Editing a helical minibinder against the ferric uptake regulation protein

The starting design was an 87-residue minibinder that laid its second and third helices against the ferric uptake regulation protein of Pseudomonadota. All structures and binding changes reported here were predicted by computation, not observed.

Target sequence: MIKLTAQRQAILDMINASDRHWDADELARSLSDNGQPIGIATVYRGLATLEAAGLIESIQLADKKRYERADKAHHDHMICTVCGDIEEFAHAKIESLQLSVAAEKGFTVTGHQLVMFGLCERCSQGEQK

Starting design: NFLDYLERALRARLSSAESLRRLRRFMRYFRLRLRKIERYLRAVDEAAGGGESPSTRQIRRILERKRDQLLDEAAYQGPVALAEMLQ

Folding the sequences together gives this model.
Amino acid sequence: MIKLTAQRQAILDMINASDRHWDADELARSLSDNGQPIGIATVYRGLATLEAAGLIESIQLADKKRYERADKAHHDHMICTVCGDIEEFAHAKIESLQLSVAAEKGFTVTGHQLVMFGLCERCSQGEQK
Amino acid sequence: NFLDYLERALRARLSSAESLRRLRRFMRYFRLRLRKIERYLRAVDEAAGGGESPSTRQIRRILERKRDQLLDEAAYQGPVALAEMLQ
């Protein structure tokens, strides 16, 4: 079982305080601003340890991970490539179709992440003018 | 357990071999995810022995909420999956 050291506890508590999606640098900066500075290498190791224990979840964005609390209902993500806003969604038919596709291929699903990249309403209007 | 109950309820609505295979895959998806959470919960139980620290209690509560949410997800998705299996 994972041990929640003071540093791991601080990381977990910060993530669990909101529904925010964190990158490691943002988390380290927020911890420092909150009077609990933790070196960036320790933040990365703490996040990896907490994720491996199932206490936080992550999504992969190109070359970075974002981390969120684990005790939320399953959801997928849409990411604005201009402003970085993340929109959560869930649709039972999408979930069912993913399992159907896997079954057609004989693939055993143990988890999935659906991430769509595009423009939020605000940035889409700005891109046009 | 709840997933066994859910499978029996959904199975009662199906007759074709294809639909029953789809049901087994639907149930396996949730059982594999549940097994992972239950493994973590067993590790918490083993570490706790006769009593729990506040930190261990927090870990248990997070994992129990994940388990409950997974079961709610299965219950919510069951009717949708059934409709797909009958098409």

On the binder's third helix, Ile59, Ile62 and Leu63 gathered around target Leu55, while Arg65 and Lys66 formed salt bridges with target Asp71 and Glu57, respectively. On its second helix, Tyr29 lay against target Leu99 and Val109, and Tyr40, Val44 and Ala47 reached the target's amino-terminal region. Every edit was made in the binder, and each design was built on, and compared with, the best design so far.

1. In p.Gln69Glu+p.Ala81Gly, the glutamine had hydrogen-bonded to the backbone of target Asp71 and Lys72, and the alanine had grazed target Ser96. After these edits, the binder was predicted to bind far more loosely. It could not be placed reliably on the target. Glutamate may have been repelled by Asp71, or glycine may have weakened the third helix.

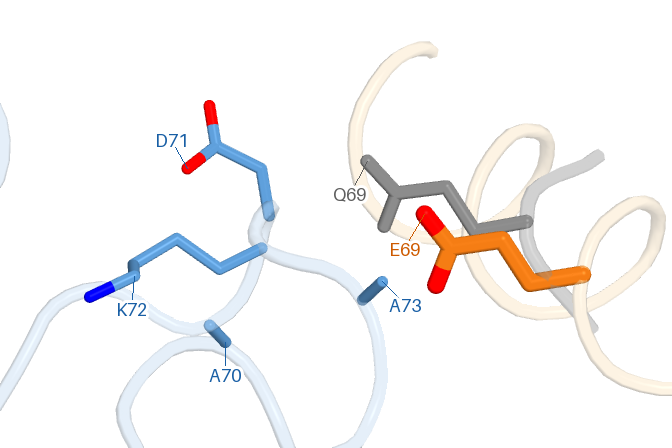
p.Gln69Glu beside target Ala70, Asp71, Lys72 and Ala73, with the old side chain gray, the new one orange and target residues blue. The close-ups each come from a single predicted structure, whose polar contacts are dashed; a bond that most other predictions lack is treated as absent in the text.

2. The edits p.Arg33Glu+p.Val80Asp replaced an arginine that brushed target His74 and Thr110 and a valine resting on target Ala92 and Lys93. Per the model, they probably impaired recognition severely. No dependable binding arrangement emerged. Aspartate supports helices poorly and may have been unsuited to a nonpolar contact, but the charge reversal at position 33 could also have been responsible.

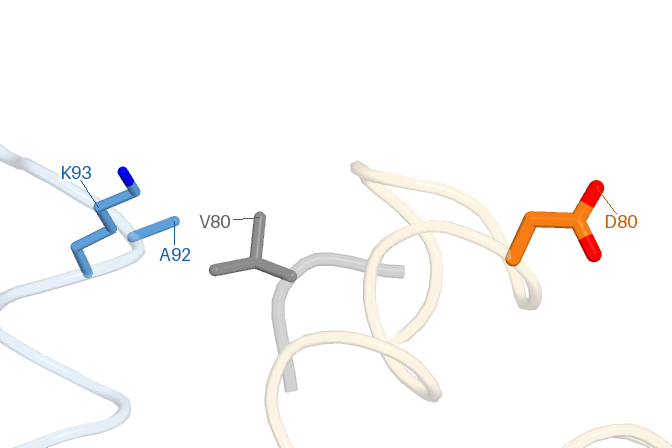
p.Val80Asp near target Ala92 and Lys93, with the variant laid onto the earlier design's pose.

3. The edit p.Tyr40Arg replaced a ring that lay on target Ala53 and hydrogen-bonded to the backbone of target Ala52. The variant was predicted to bind more strongly and became the best design so far. Arginine kept these contacts and added a hydrogen bond to the Ala53 backbone. Carbonyls exposed at a helix end are good acceptors, which probably suited its several donor groups.

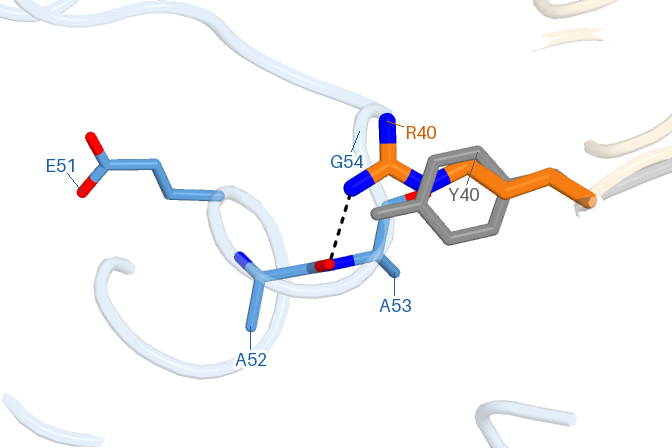
p.Tyr40Arg beside target Glu51, Ala52, Ala53 and Gly54.

4. The edit p.Arg22Gln altered a residue that, in the best design so far, only skimmed target Ser100. The variant's predicted affinity stayed about level, and it was not adopted. Glutamine made no lasting contact, suggesting that this peripheral position contributed little.

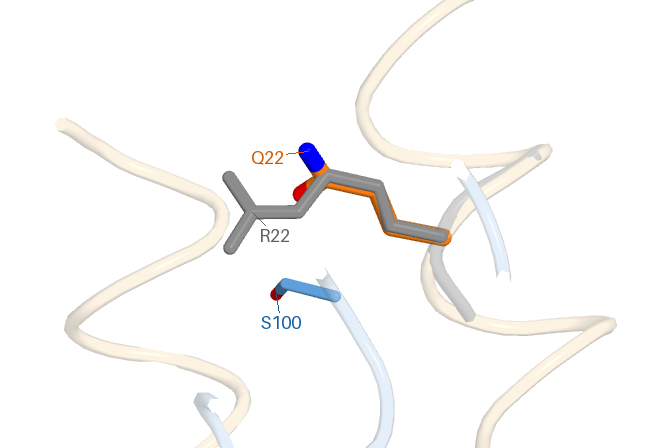
p.Arg22Gln near target Ser100.

5. In p.Ala47Gln+p.Ala74Ser, the first alanine had rested on target Met1, while the second had no persistent partner on the target. The edits left the predicted hold far looser. The binder's placement became uncertain, so no new contacts could be read. Glutamine might have crowded Met1, or serine might have destabilized the binder's third helix.

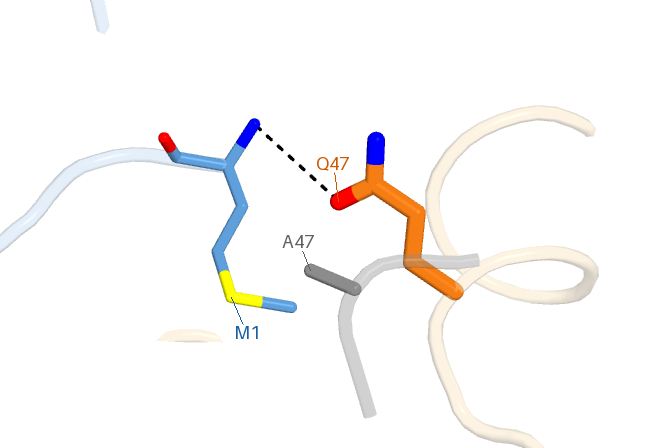
p.Ala47Gln beside target Met1.

6. The next design carried p.Arg22Gln+p.Gln69Asn+p.Tyr76Arg. Arg22 had skimmed target Ser100, Gln69 had bonded to the backbone of target Asp71 and Lys72, and Tyr76 had covered target Ala92. The changes increased predicted affinity, and all three were carried forward. Asn69 bonded to the Asp71 backbone and lay against target Ala73, which Arg76 just reached, while binder Gln77 took up contact with Ala92. Since the edit at 22 had been neutral alone, the gain probably involved position 69, position 76 or both.

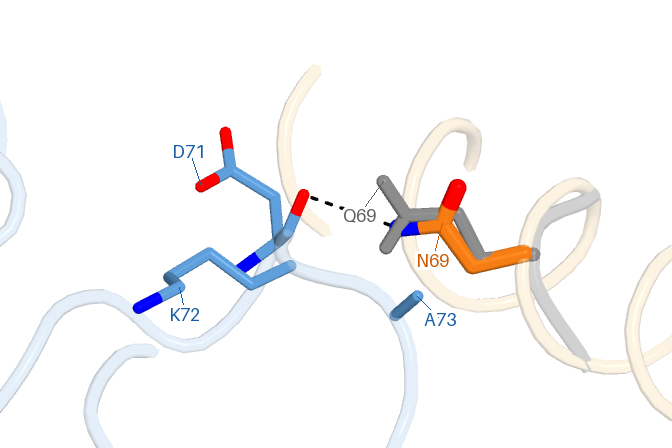
p.Gln69Asn beside target Asp71, Lys72 and Ala73.

7. In p.Phe26Gln+p.Ile59Phe+p.Val80Ile, Phe26 had grazed target Leu99, Ile59 had nestled against target Leu4 and Leu55, and Val80 had met target Ala92. After these edits, the binder was expected to bind much more loosely. Gln26 leaned on Leu99, Ile80 stayed on Ala92, and Phe59 additionally reached target Met1 and Ile2. Binder Leu63, however, lost Leu55, and Arg40 lost its bond to target Ala53. The larger ring may have displaced its neighbors, although it was not tested alone.

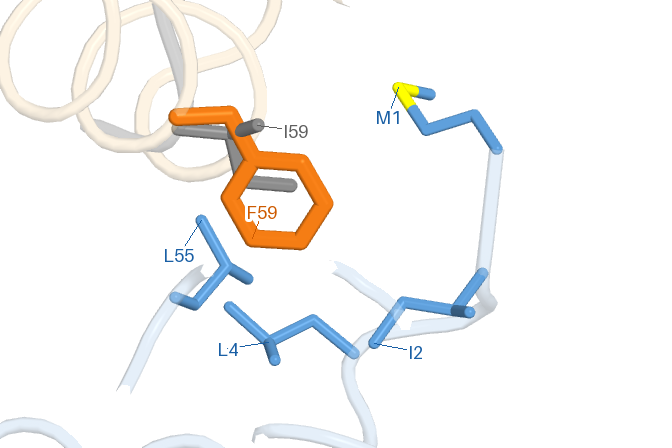
p.Ile59Phe among target Met1, Ile2, Leu4 and Leu55.

8. The edit p.Glu84Ile replaced an acid in slight contact with target Ser96. Per the model, it probably left recognition intact, and it was not kept. Isoleucine settled against target Ser96 and Leu97, but extra nonpolar contact at this edge apparently offered little.

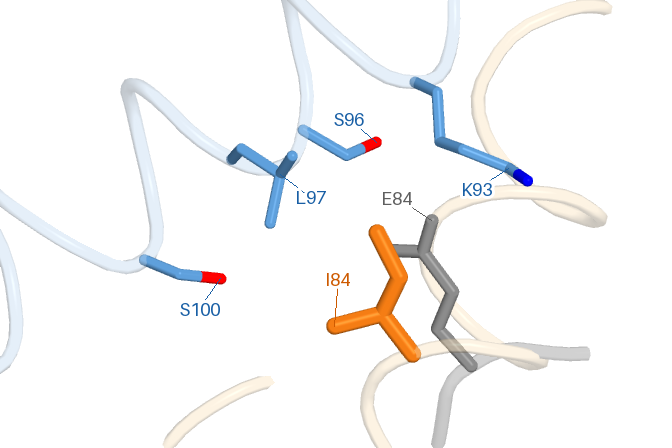
p.Glu84Ile near target Lys93, Ser96, Leu97 and Ser100.

9. The next edits were p.Tyr29Asn+p.Ala47Val+p.Lys66Asn. Tyr29 had lain on target Leu99 and Val109 and hydrogen-bonded to target His112; Ala47 had touched target Met1; Lys66 had paired with target Glu57 and contacted target Gly54 and Ala70. The variant was predicted to bind far less strongly. Val47 retained Met1, Asn29 retained Leu99 and bonded to the Val109 backbone, and Asn66 retained Gly54 and Ala70. The His112 bond and Glu57 salt bridge were both gone, and either loss could have mattered.

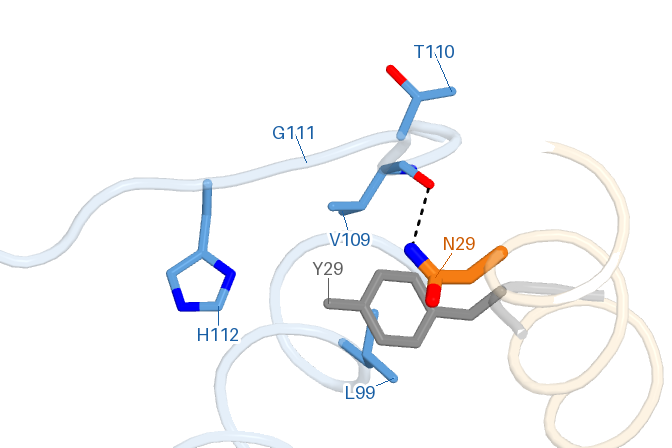
p.Tyr29Asn beside target Leu99, Val109, Thr110, Gly111 and His112.

10. In p.Ile59Leu+p.Glu73Met, the isoleucine had fitted against target Leu4 and Leu55, and the glutamate had touched target His74 near the like-charged target Glu95. The variant's computed affinity sank far below that of the best design so far. Met73 kept His74, but Leu59 left Leu4 and only brushed target Ala53, Gly54 and Leu55. The binder shifted, breaking the bonds from its Tyr29 to target His112 and its Arg40 to target Ala52. Isoleucine's branching may have mattered, though methionine could not be excluded as the cause.

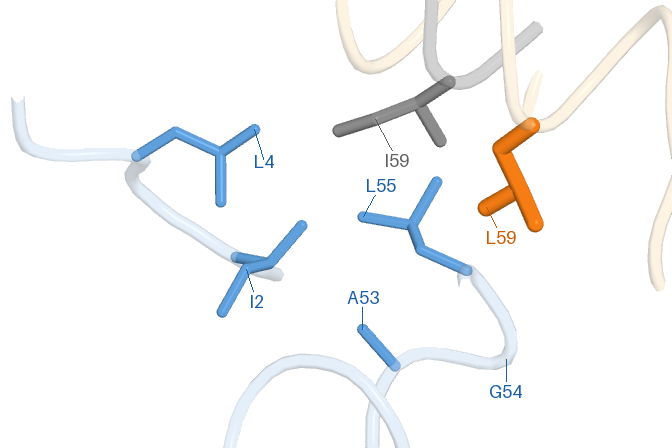
p.Ile59Leu among target Ile2, Leu4, Ala53, Gly54 and Leu55.

11. The edits p.Ile59Trp+p.Asn69Asp changed the same isoleucine, on target Leu4 and Leu55, and the asparagine bonded to the target Asp71 backbone. They left the predicted hold much looser. Trp59 kept both leucines and added target Ile2, while Asp69 bonded instead to the target Ala73 backbone. Binder Val44 lost target Met1, and Arg40 lost its bond to target Ala53. Excess bulk at 59 and negative charge near Asp71 were both plausible causes, each echoing an earlier design.

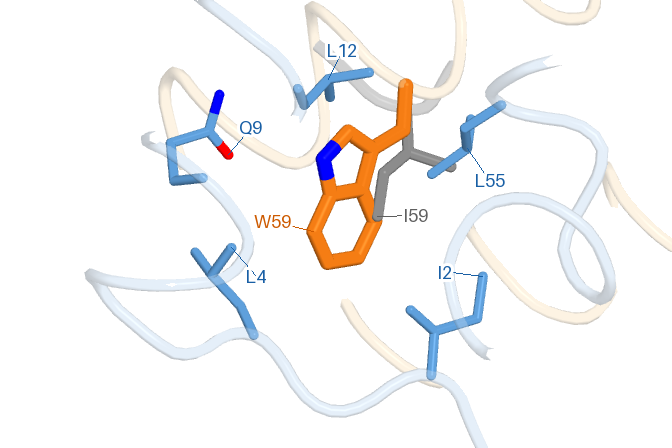
p.Ile59Trp among target Ile2, Leu4, Gln9, Leu12 and Leu55.

12. The edit p.Ser55Gly removed a small binder side chain that rested on target Leu4. The change did not appreciably alter predicted affinity and was set aside. Glycine made only glancing contact with target Leu4 and Gln9, so the serine had probably added little.

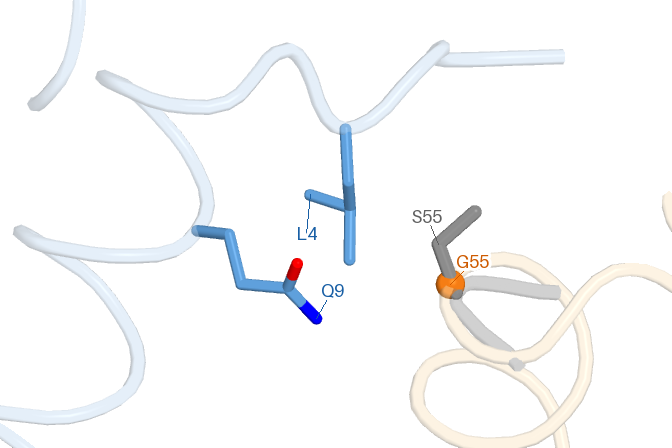
p.Ser55Gly near target Leu4 and Gln9.

13. The edit p.Ala47Gln returned alone, again replacing the alanine against target Met1. After this edit, the binder was expected to bind as before, and alanine was retained. Glutamine still lay against Met1, so there seemed to be room for it. This pointed to p.Ala74Ser, or the combination, as the difficulty in design 5, although the background had since changed.

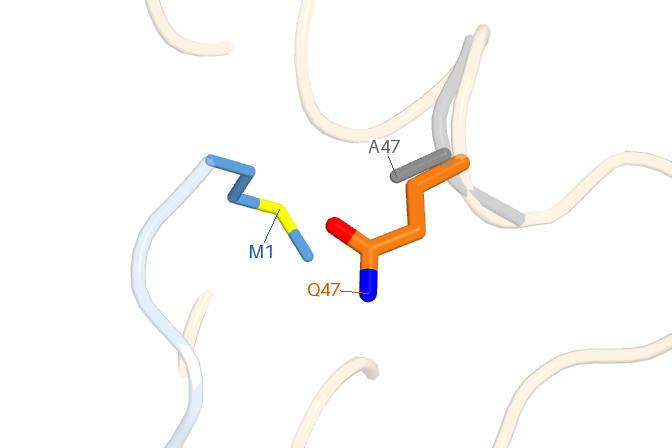
p.Ala47Gln next to target Met1.

14. The edit p.Asn69Tyr replaced the amide that bonded to the backbone of target Asp71 and touched target Ala73. Per the model, recognition probably remained intact, and asparagine stayed in place. Tyrosine gave up the hydrogen bond but spread across target Asp71, Lys72 and Ala73. Broader contact from an uncharged ring may have compensated.

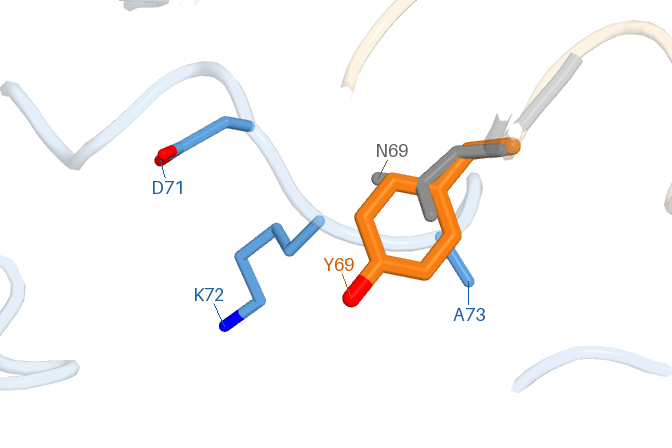
p.Asn69Tyr beside target Asp71, Lys72 and Ala73.

15. In p.Tyr29Trp+p.Arg65Phe+p.Gln77Leu, Tyr29 had bonded to target His112 over Leu99 and Val109, Arg65 had paired with target Asp71 near the like-charged target Arg69, and Gln77 had touched target Ala92 and Glu95. The variant was predicted to bind less strongly. Trp29 covered Leu99 and target residues 109 to 112, Phe65 lay on Asp71 and target Lys72, and Leu77 kept glutamine's partners. The added surface may not have repaid the loss of the His112 bond and Asp71 salt bridge.

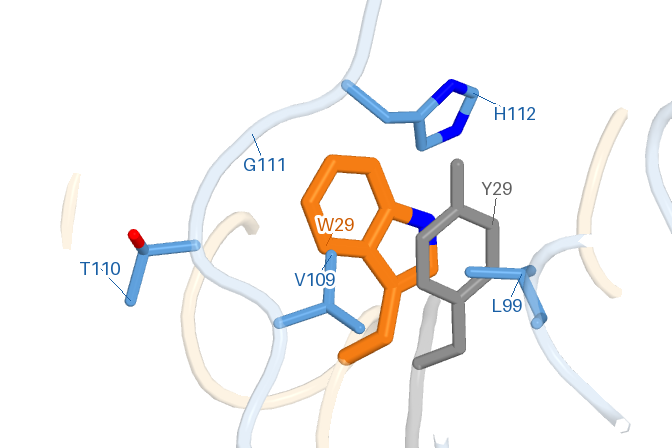
p.Tyr29Trp beside target Leu99, Val109, Thr110, Gly111 and His112.

16. The edit p.Arg25Leu replaced an arginine leaning on target Ala103. The variant's modelled affinity stayed level with that of the best design so far, which was retained. Leucine made the same contact, suggesting that it did not depend on charge.

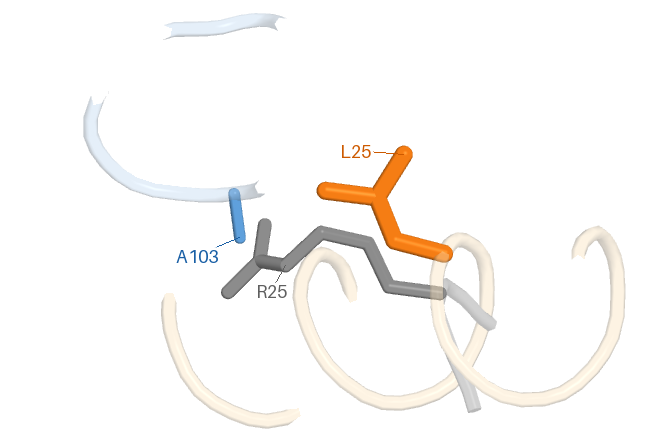
p.Arg25Leu beside target Ala103.

17. In p.Gly49Arg+p.Leu63Phe, the glycine had no regular target contact, and the leucine had rested on target Leu55. The edits left the predicted hold tighter, and both were carried forward. Phe63 covered target Gly54 as well as Leu55, and binder Lys66 gained contact with target Asp71. Arg49 did not engage the target. The ring may have filled space over Gly54, or replacing glycine may have steadied the binder's second helix.

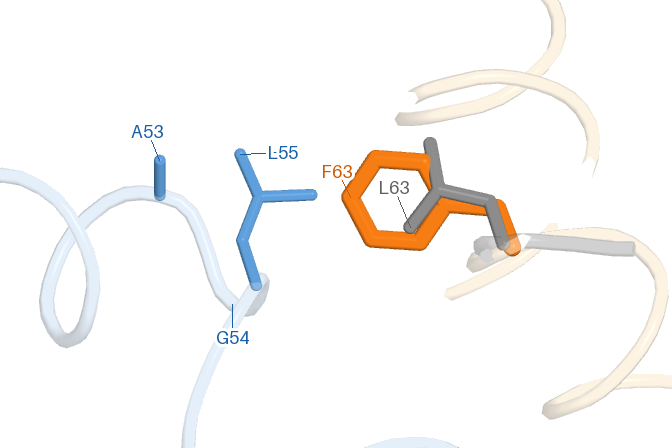
p.Leu63Phe beside target Ala53, Gly54 and Leu55.

18. The edits p.Arg25Ser+p.Phe63Leu shortened the side chain on target Ala103 and restored leucine in place of the ring over target Gly54 and Leu55. They did not noticeably alter predicted affinity and were not adopted. Ser25 kept Ala103, while Leu63 touched only Leu55. Unless serine compensated, the ring was dispensable, and Arg49 may have contributed to the preceding gain in a way the contacts did not explain.

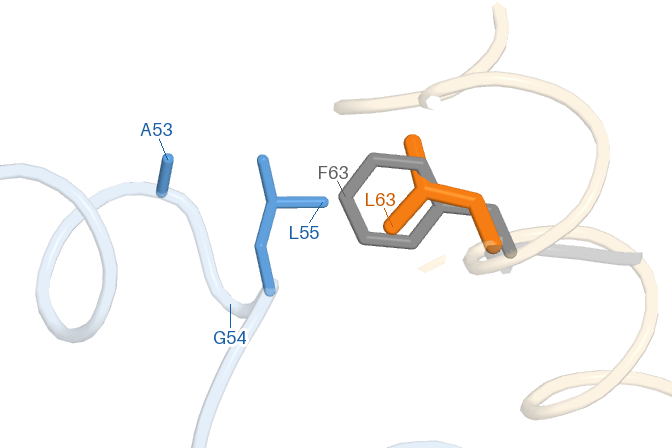
p.Phe63Leu beside target Ala53, Gly54 and Leu55.

19. The edit p.Tyr29Arg replaced the ring that lay on target Leu99 and Val109 and bonded to target His112. After this edit, the binder was predicted to bind more loosely. Arginine kept Leu99 and formed a salt bridge with target Glu95, but lost Val109 and His112. As in the asparagine and tryptophan designs, the His112 bond was absent, suggesting that tyrosine's combination of ring and hydroxyl suited this site.

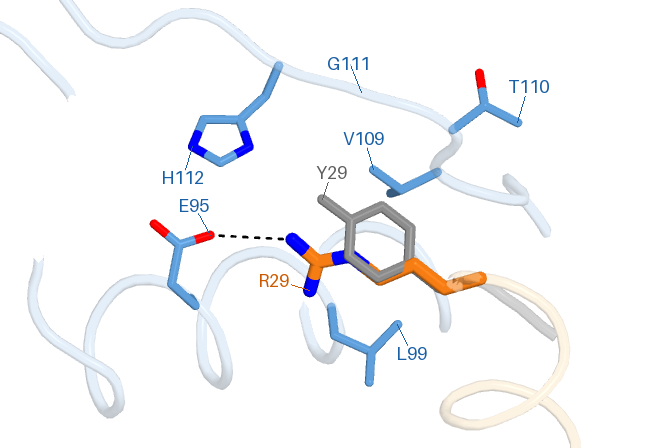
p.Tyr29Arg among target Glu95, Leu99, Val109, Thr110, Gly111 and His112.

The best design overall was design 17, which carried p.Arg22Gln+p.Tyr40Arg+p.Gly49Arg+p.Leu63Phe+p.Gln69Asn+p.Tyr76Arg. It was predicted to bind far better than the starting design, and its interface was modelled with confidence.

Final design: NFLDYLERALRARLSSAESLRQLRRFMRYFRLRLRKIERRLRAVDEAARGGESPSTRQIRRIFERKRDNLLDEAARQGPVALAEMLQ

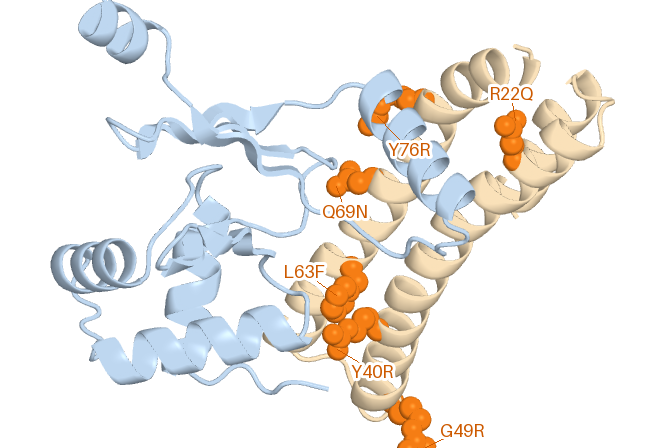
The whole final complex, with the target pale blue, the binder pale orange and side chains that differ from the start shown as orange spheres.

Against this target, the predictions favored a nonpolar cluster around target Leu4, Leu12 and Leu55, supplied by binder Ile59, Ile62 and either phenylalanine or leucine at 63. The evidence from single edits favored arginine at binder position 40, facing backbone carbonyls at the end of a target helix, and tyrosine at 29, reaching target His112. The best design also kept Arg65 and Lys66 opposite target Asp71 and Glu57, with an uncharged residue at 69. Binder positions 22, 25, 47, 55 and 84 tolerated the substitutions tried alone.

The predictions disfavored replacing binder Ile59 or Tyr29, removing either salt bridge, placing acids at 33, 69 or 80, and putting serine at 74 or glycine at 81 within the third helix. Except for Tyr29, these cautions rested on combined edits and remained tentative. Larger side chains that merely touched more of the target were no assurance of stronger predicted binding.